The target is a DUF695 domain-containing protein.

Target sequence: MVQPLPPPYEFRFIDKDPYRMCMTDISIDLELNQIISAAALLDSRTSELLHGIHVYDVDLDDGWTHYDRRRAKDAYHPDVKPAVLDLLHEGTRLLLERYKPQQVVCRTEEPTPLGELPARFQETIRFLESQGYKRQFLYQDEEDRWHWECERQELP

Starting binder sequence: MTRERLLEVVDEEGQATLDIEVDGQPARAVIQELVDDEEGLTILSAILYFTYEDGSKEAQPLTAAEAAELKDVVEAKLR

The predicted pose of the binder on its target:
């Protein structure tokens, strides 16, 4: 049985070179003995920023992150779904504030049919811009995955 | 598990699991934040998992005050 965890959501930082992560718990799965978290990760070597759902298995004492949206959709209780994107953005804000990377590089995990970038990714780009990271590039690669690259701006 | 290993795992992996007893009841403590200073180890954040004899399960996210009460039980399990 998956149970939601109520707010307030408190983030904790995990720093295991080259990965800088922060996460907040959003659900508990009693049948699988798992703790489900919204997580943001910054790879300090590539500047890649990832968002996802982290799963910690209590029995294995081990965790992993799902960036596959289908698995992420089913990993946590439906009651927390409205908050998930905002929590991913808050985790991102905390990473950017703490580490102040000069560049952030993102890509989608799944191919996207040719067309406009889906609205949720446009919201993420706008969020990065609100944090002082101006988008310099936006393109699809040969596998139809979207990429965007943002650069930290000096404040006036 | 050593104190040093517990601190390292939580710092690097974000949490660690330790088997303890709470009021005589076996529990799995998922320790998510702790500090080690002159007064010893202080647990700042944890979730307790219980599996009862009938197979039913319970998870209890702890407040900071409740997590702090785990100090002696956790230290007793460390080498």
């Amino acid at each position: 049985m998956v149970q939601p965890l109520p707010p307030p959501y408190e983030f904790r930082f995990i720093d295991k070179d080259p990965y800088r992560m922060c996460m907040t718990d959003i659900s508990i799965d009693l049948e699988l003995n798992q703790i489900i978290s919204a997580a943001a990760l910054l790879d300090s070597r590539t500047s890649e920023l990832l968002h996802g759902i982290h799963v910690y298995d209590v029995d294995l004492d081990d965790g992993w992150t799902h960036y596959d949206r289908r698995r992420a959709k089913d990993a946590y209780h439906p009651d927390v779904k409205p908050a998930v994107l905002d929590l991913l953005h808050e985790g991102t804000r905390l990473l950017l504030e703490r580490y102040k990377p000069q560049q952030v590089v993102c890509r989608t995990e799944e191919p996207t049919p040719l067309g406009e970038l889906p609205a949720r990714f446009q919201e993420t780009i706008r969020f990065l811009e609100s944090q002082g990271y101006k988008r310099q590039f936006l393109y699809q690669d040969e596998e139809d995955r979207w990429h965007w690259e943002c650069e930290r701006q000096e404040l006036p | 598990m050593t104190r040093e290993r517990l601190l390292e795992v939580v710092d690097e992996e974000g949490q660690a699991t330790l088997d303890i007893e709470v009021d005589g009841q076996p529990a799995r403590a998922v320790i998510q934040e702790l500090v080690d200073d002159e007064e010893g180890l202080t647990i700042l954040s944890a979730i307790l998992y219980f599996t009862y004899e009938d197979g039913s399960k319970e998870a209890q996210p702890l407040t900071a005050a409740e997590a702090a009460e785990l100090k002696d039980v956790v230290e007793a399990k460390l080498r």

All structures and binding effects described here are computed, not measured.

Binder Glu33, in strand 2, has no steady contact with the target. What does p.Glu33Gln do?

Prediction: The mutant outperforms the starting design in silico and is carried forward. Gln33 rests against target Arg12, while binder Thr17 stops packing against target Asp61. Removing a negative charge near target Glu10 may be what helps.

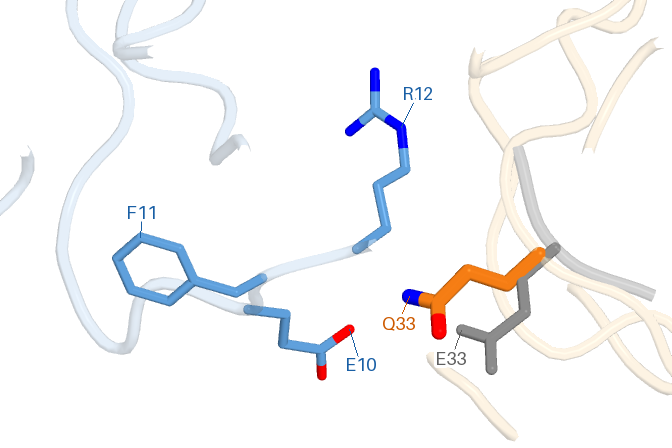
The site of p.Glu33Gln, with the old side chain gray, the new one orange, and target Glu10, Phe11 and Arg12 blue. Throughout, dashed lines are the polar contacts of just the one model drawn; a bond that most other predictions lack is treated as absent in the text.

In helix 1, binder Asp11 shares a backbone-to-backbone hydrogen bond with target Asp15. How does p.Asp11Ala fare?

Prediction: It ranks higher and becomes the best design so far. Alanine keeps the backbone bond and probably relieves repulsion between the two aspartates.

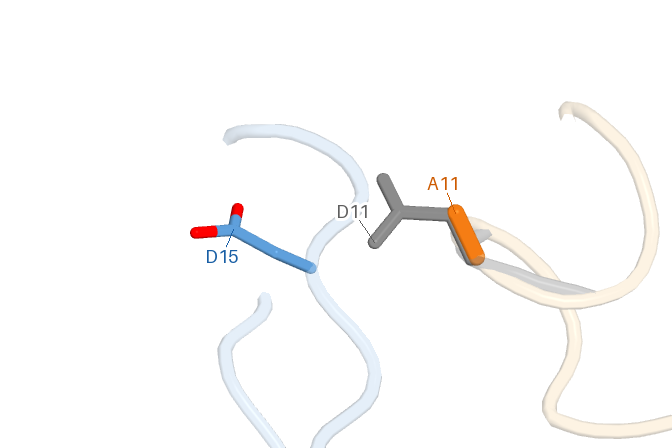
Binder p.Asp11Ala beside target Asp15.

Binder Gln33 now lies against target Arg12. What if p.Gln33Glu restores the glutamate?

Prediction: The reversal is predicted to weaken binding, so Gln33 stays. Glu33 hardly reaches Arg12 despite their opposite charges, which again suggests that an acid is unwelcome near target Glu10.

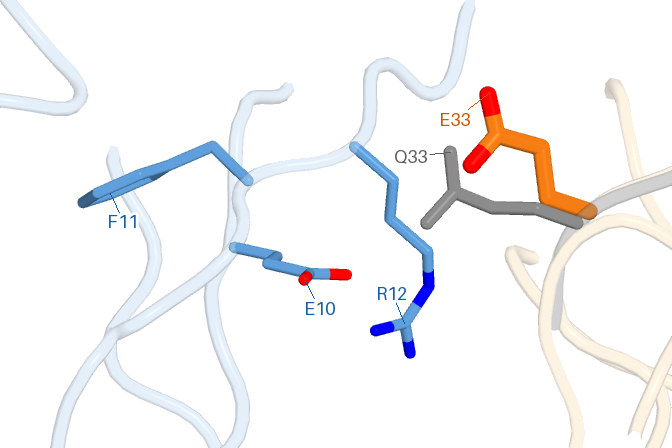
Binder p.Gln33Glu with target Glu10, Phe11 and Arg12.

Binder Gly14, in a loop, hydrogen-bonds through its backbone to target Arg12. What follows from p.Gly14Gln?

Prediction: The mutant ranks far lower and is dropped. It cannot be placed reliably on the target, so its contacts are unknown. The loop may need glycine's small size or its unusual backbone angles.

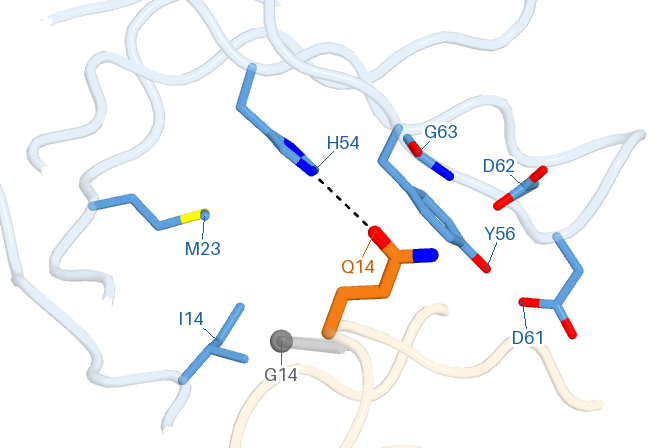
Binder p.Gly14Gln with target residues including Ile14, Met23, His54 and Tyr56.

In strand 3, binder Tyr49 sits against target Ile28, Asn33, Ile35 and Val58 and hydrogen-bonds to the backbone of Gln34. What happens when p.Tyr49Phe removes its hydroxyl?

Prediction: This substitution is predicted to strengthen binding and is kept. Phe49 nestles among target Ile28, Leu30, Ile35 and Val58, a nonpolar patch that may accommodate the ring better without a protruding hydroxyl.

Other changes could also contribute. Binder Glu13 gains contact with target Trp64, and both it and binder Gln15 hydrogen-bond to target Thr65. Meanwhile, binder Ala11, Thr17 and Arg28 lose polar links to target Asp15, Tyr56 and Asp59, respectively.

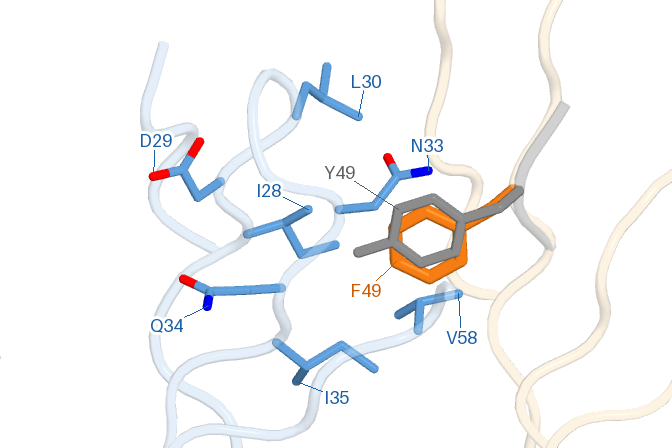
Binder p.Tyr49Phe among target Ile28, Leu30, Asn33, Gln34, Ile35 and Val58.

Binder Arg28, in strand 2, touches target Val58, hydrogen-bonds to the backbones of Val58 and Asp59, and forms a salt bridge with Asp61. How does p.Arg28Lys compare?

Prediction: It ranks about the same, and arginine stays. Lys28 keeps only the packing against Val58, so arginine's polar contacts seem to add little. Binder Thr17 trades packing for a hydrogen bond at target Tyr56, and binder Glu13 leaves target Trp64.

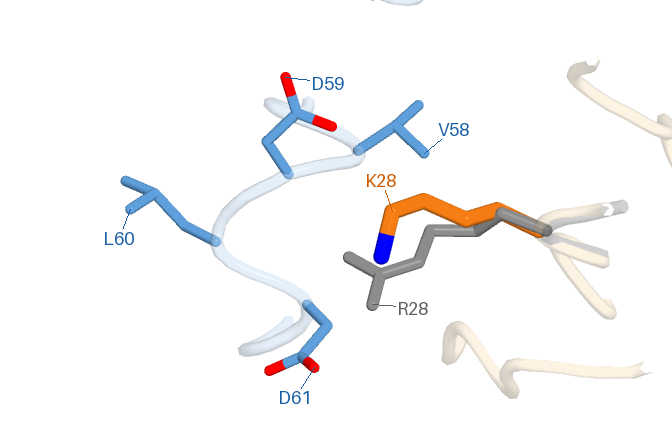
Binder p.Arg28Lys with target Val58 through Asp61.

Binder Glu13, in helix 1, forms a salt bridge with target Lys16, touches Trp64 and bonds through its backbone to Thr65. What comes of p.Glu13Asn?

Prediction: The ranking holds steady, and the substitution is not adopted. Asn13 lies against target Trp64 and Thr65 and hydrogen-bonds to Gly63 and Thr65, while binder Ala11 and Thr17 recover their hydrogen bonds. Either these offset the lost salt bridge or that bridge is worth little.

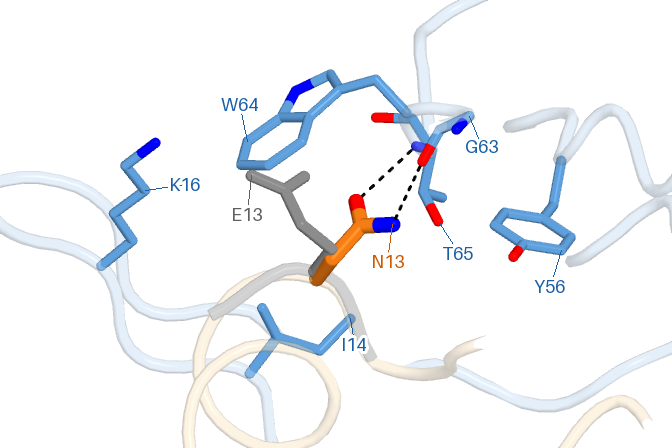
Binder p.Glu13Asn with target Lys16, Gly63, Trp64 and Thr65.

Also in helix 1, binder Val9 makes no lasting contact with the target. What is the effect of p.Val9Lys?

Prediction: The mutant outperforms the best design so far in silico and replaces it. Lys9 forms a salt bridge with target Asp61 and hydrogen-bonds to its backbone, so a positive charge probably suits this acidic stretch. Binder Ala11 and Thr17 regain their hydrogen bonds, while binder Glu13 leaves target Lys16, Trp64 and Thr65 and ends up near Asp62.

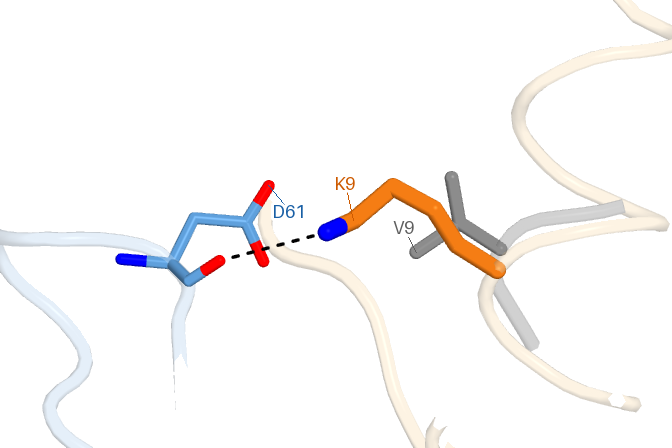
Binder p.Val9Lys beside target Asp61.

Binder Arg28 now leans on target Val58 and pairs with the charge of Asp59. What if p.Arg28Ala trims it to a methyl group?

Prediction: The two designs rank about level, and Arg28 remains. Ala28 only grazes Val58 and cannot form the salt bridge, which suggests that both contacts are dispensable.

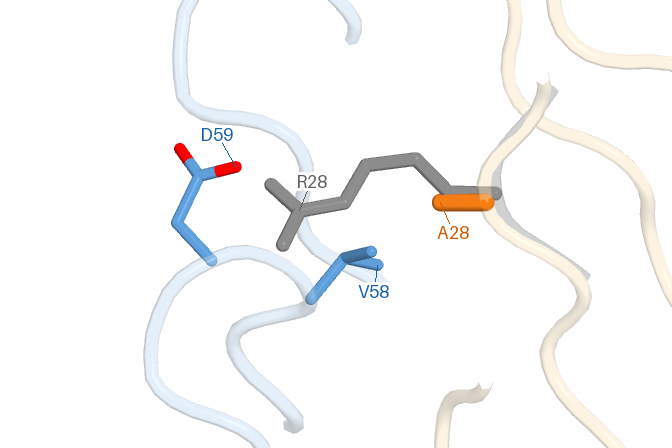
Binder p.Arg28Ala with target Val58 and Asp59.

Binder Phe49 contacts target Ile28, Leu30, Asn33, Ile35 and Val58. Where does p.Phe49His rank?

Prediction: It roughly ties, leaving Phe49 in place. His49 still meets Ile35 and Val58, and its hydrogen bond to target Asn33 may compensate for reduced packing. Binder Lys57 loses its bond to the backbone of target Leu30. Like phenylalanine, histidine offers a flat ring without tyrosine's length.

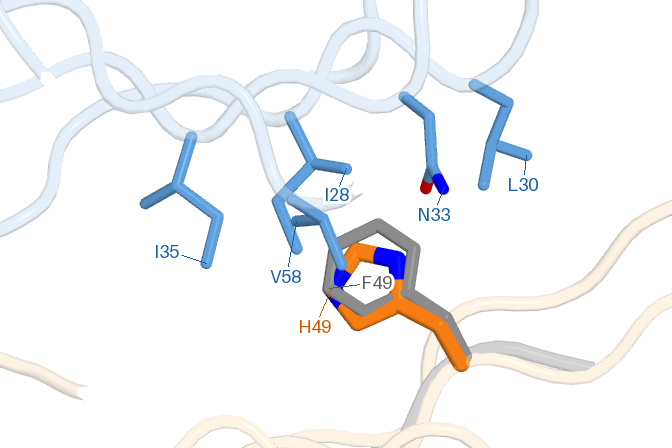
Binder p.Phe49His among target Ile28, Leu30, Asn33, Ile35 and Val58.

Binder Gln33 still touches target Arg12. What does p.Gln33Ser do?

Prediction: Modelled binding is essentially unchanged, and Gln33 is retained. Serine has no steady partner on the target, so glutamine's advantage over glutamate probably comes from being neutral more than from touching Arg12.

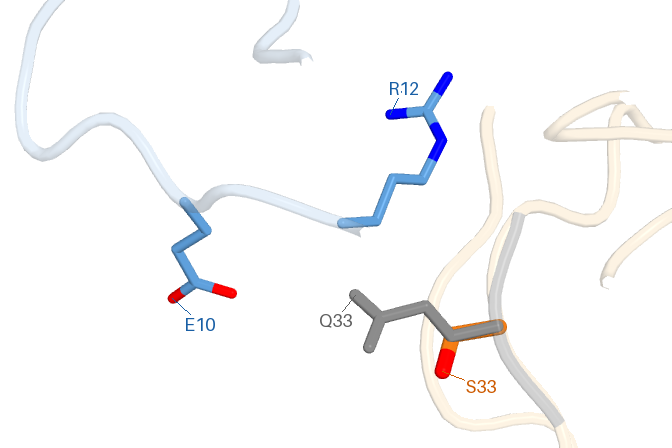
Binder p.Gln33Ser with target Glu10 and Arg12.

Binder Glu13 sits close to another negative charge, target Asp62. How does p.Glu13Ile fare?

Prediction: It performs comparably in silico and is set aside. Ile13 removes the like-charge pairing and packs against target Tyr56. With acidic, polar and nonpolar residues all tolerated, this position appears permissive.

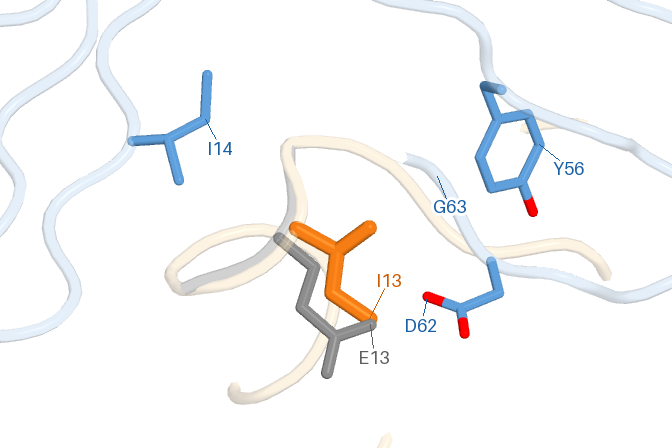
Binder p.Glu13Ile with target Ile14, Tyr56, Asp62 and Gly63.

In strand 2, binder Gln32 lies against target Arg12 and hydrogen-bonds to Asp25. What happens with p.Gln32Glu?

Prediction: The ranking scarcely moves, so glutamine stays. Glu32 keeps the packing and adds a salt bridge with Arg12, but it also brings its charge near Asp25. Attraction and repulsion plausibly cancel.

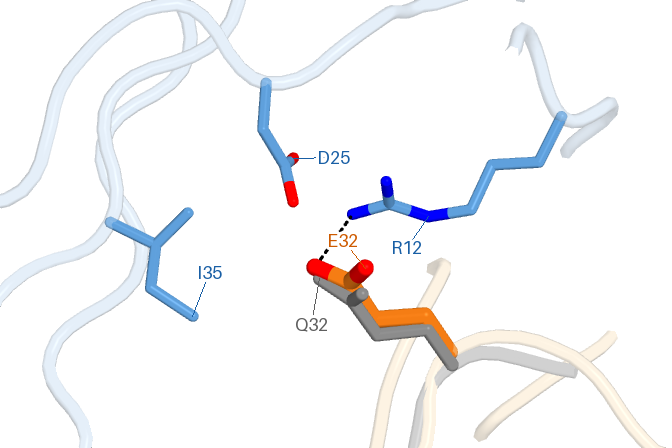
Binder p.Gln32Glu with target Arg12, Asp25 and Ile35.

Binder Arg28 retains its contact with target Val58 and its salt bridge with Asp59. How does p.Arg28Lys compare now that the binder carries Lys9?

Prediction: It again ranks level and is not kept. Lys28 touches Val58 without forming the salt bridge, further evidence that little depends on this side chain.

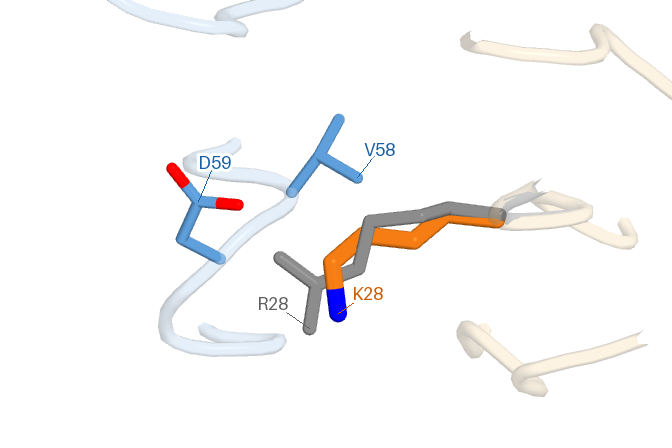
Binder p.Arg28Lys with target Val58 and Asp59.

Binder Ala16, in strand 1, just brushes target Tyr56 and Asp61. What follows from p.Ala16Leu?

Prediction: The mutant underperforms in silico, so Ala16 stays. Leu16 makes only glancing contact with Tyr56, and binder Lys9 loses its bonds to target Asp61. Binder Glu13 moves from target Asp62 back to Lys16 and Thr65, and binder Gln15 also bonds to Thr65. The added bulk may disturb the arrangement that lets Lys9 reach its partner.

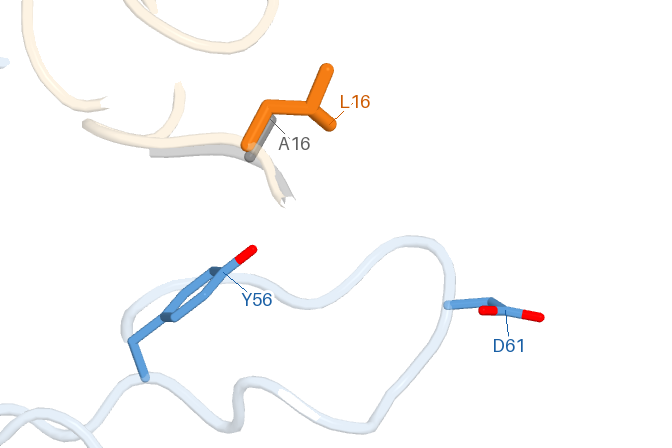
Binder p.Ala16Leu with target Tyr56 and Asp61.

Binder Ala11 holds its backbone hydrogen bond to target Asp15. What does the positive charge of p.Ala11Arg do?

Prediction: Expected binding is about the same, and alanine is retained. Arg11 makes the same backbone bond and no salt bridge. Avoiding an acid here seems to be enough.

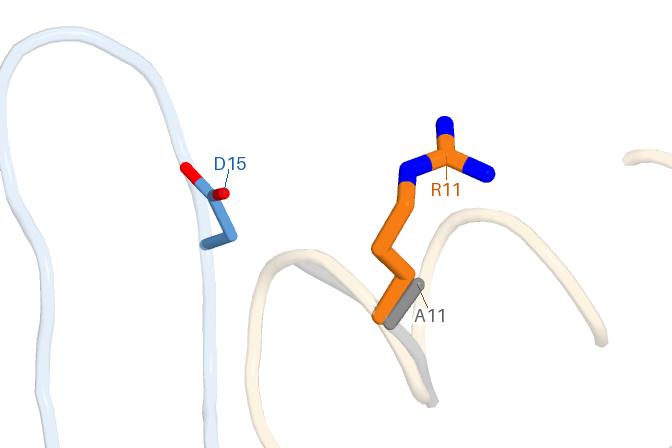
Binder p.Ala11Arg beside target Asp15.

Binder Gln33 rests on target Arg12. What if p.Gln33Tyr puts an aromatic ring there?

Prediction: The substitution is predicted to weaken binding greatly and is rejected. Tyr33 finds no stable contact, and the binder shifts on the target. Binder Gln32 gains a hydrogen bond to target Arg12 and binder Ala59 meets target Leu30, but binder Lys9 and Ala11 lose their bonds to target Asp61 and Asp15. The ring may be too bulky for a site that accepts glutamine and serine.

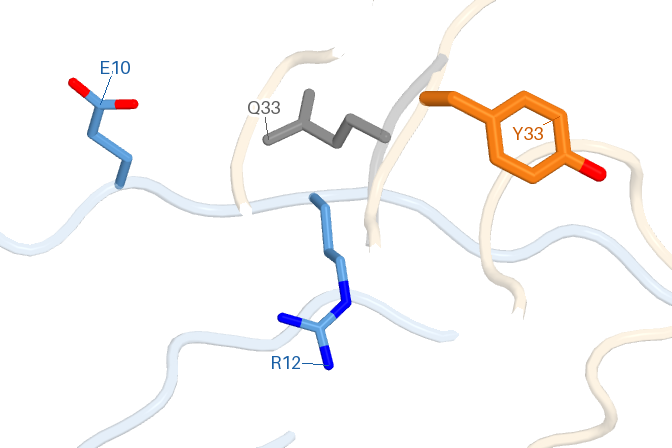
Binder p.Gln33Tyr with target Glu10 and Arg12.

The best design overall combines p.Val9Lys, p.Asp11Ala, p.Glu33Gln and p.Tyr49Phe. It ranks far higher than the starting design, and its interface is predicted with confidence.

Final binder sequence: MTRERLLEKVAEEGQATLDIEVDGQPARAVIQQLVDDEEGLTILSAILFFTYEDGSKEAQPLTAAEAAELKDVVEAKLR

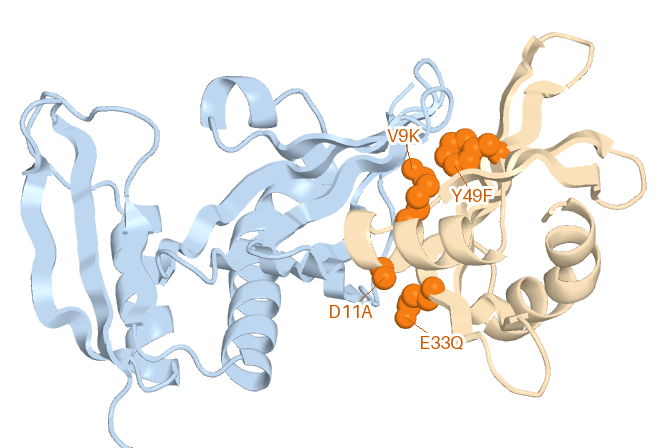
The final complex, with the target pale blue, the binder pale orange, and the side chains that differ from the start as orange spheres.

What, then, does this target want from a binder? The predictions favor phenylalanine or histidine over tyrosine at binder position 49, facing the nonpolar patch around target Ile35 and Val58. Binder Val30, Ile47 and Ala59 add nonpolar packing, and binder Gln15, Thr17 and Lys57 add hydrogen bonds, though no mutant tests them. Near the target's acids, the predictions favor lysine at binder position 9, a nonacidic residue at 11, and a neutral, modestly sized one at 33.

Binder positions 13 and 28 tolerate varied side chains, and 32 accepts glutamine or glutamate. The predictions favor keeping binder Gly14 and Ala16 small, and they count against acids at 11 and 33 and, strongly, against tyrosine at 33.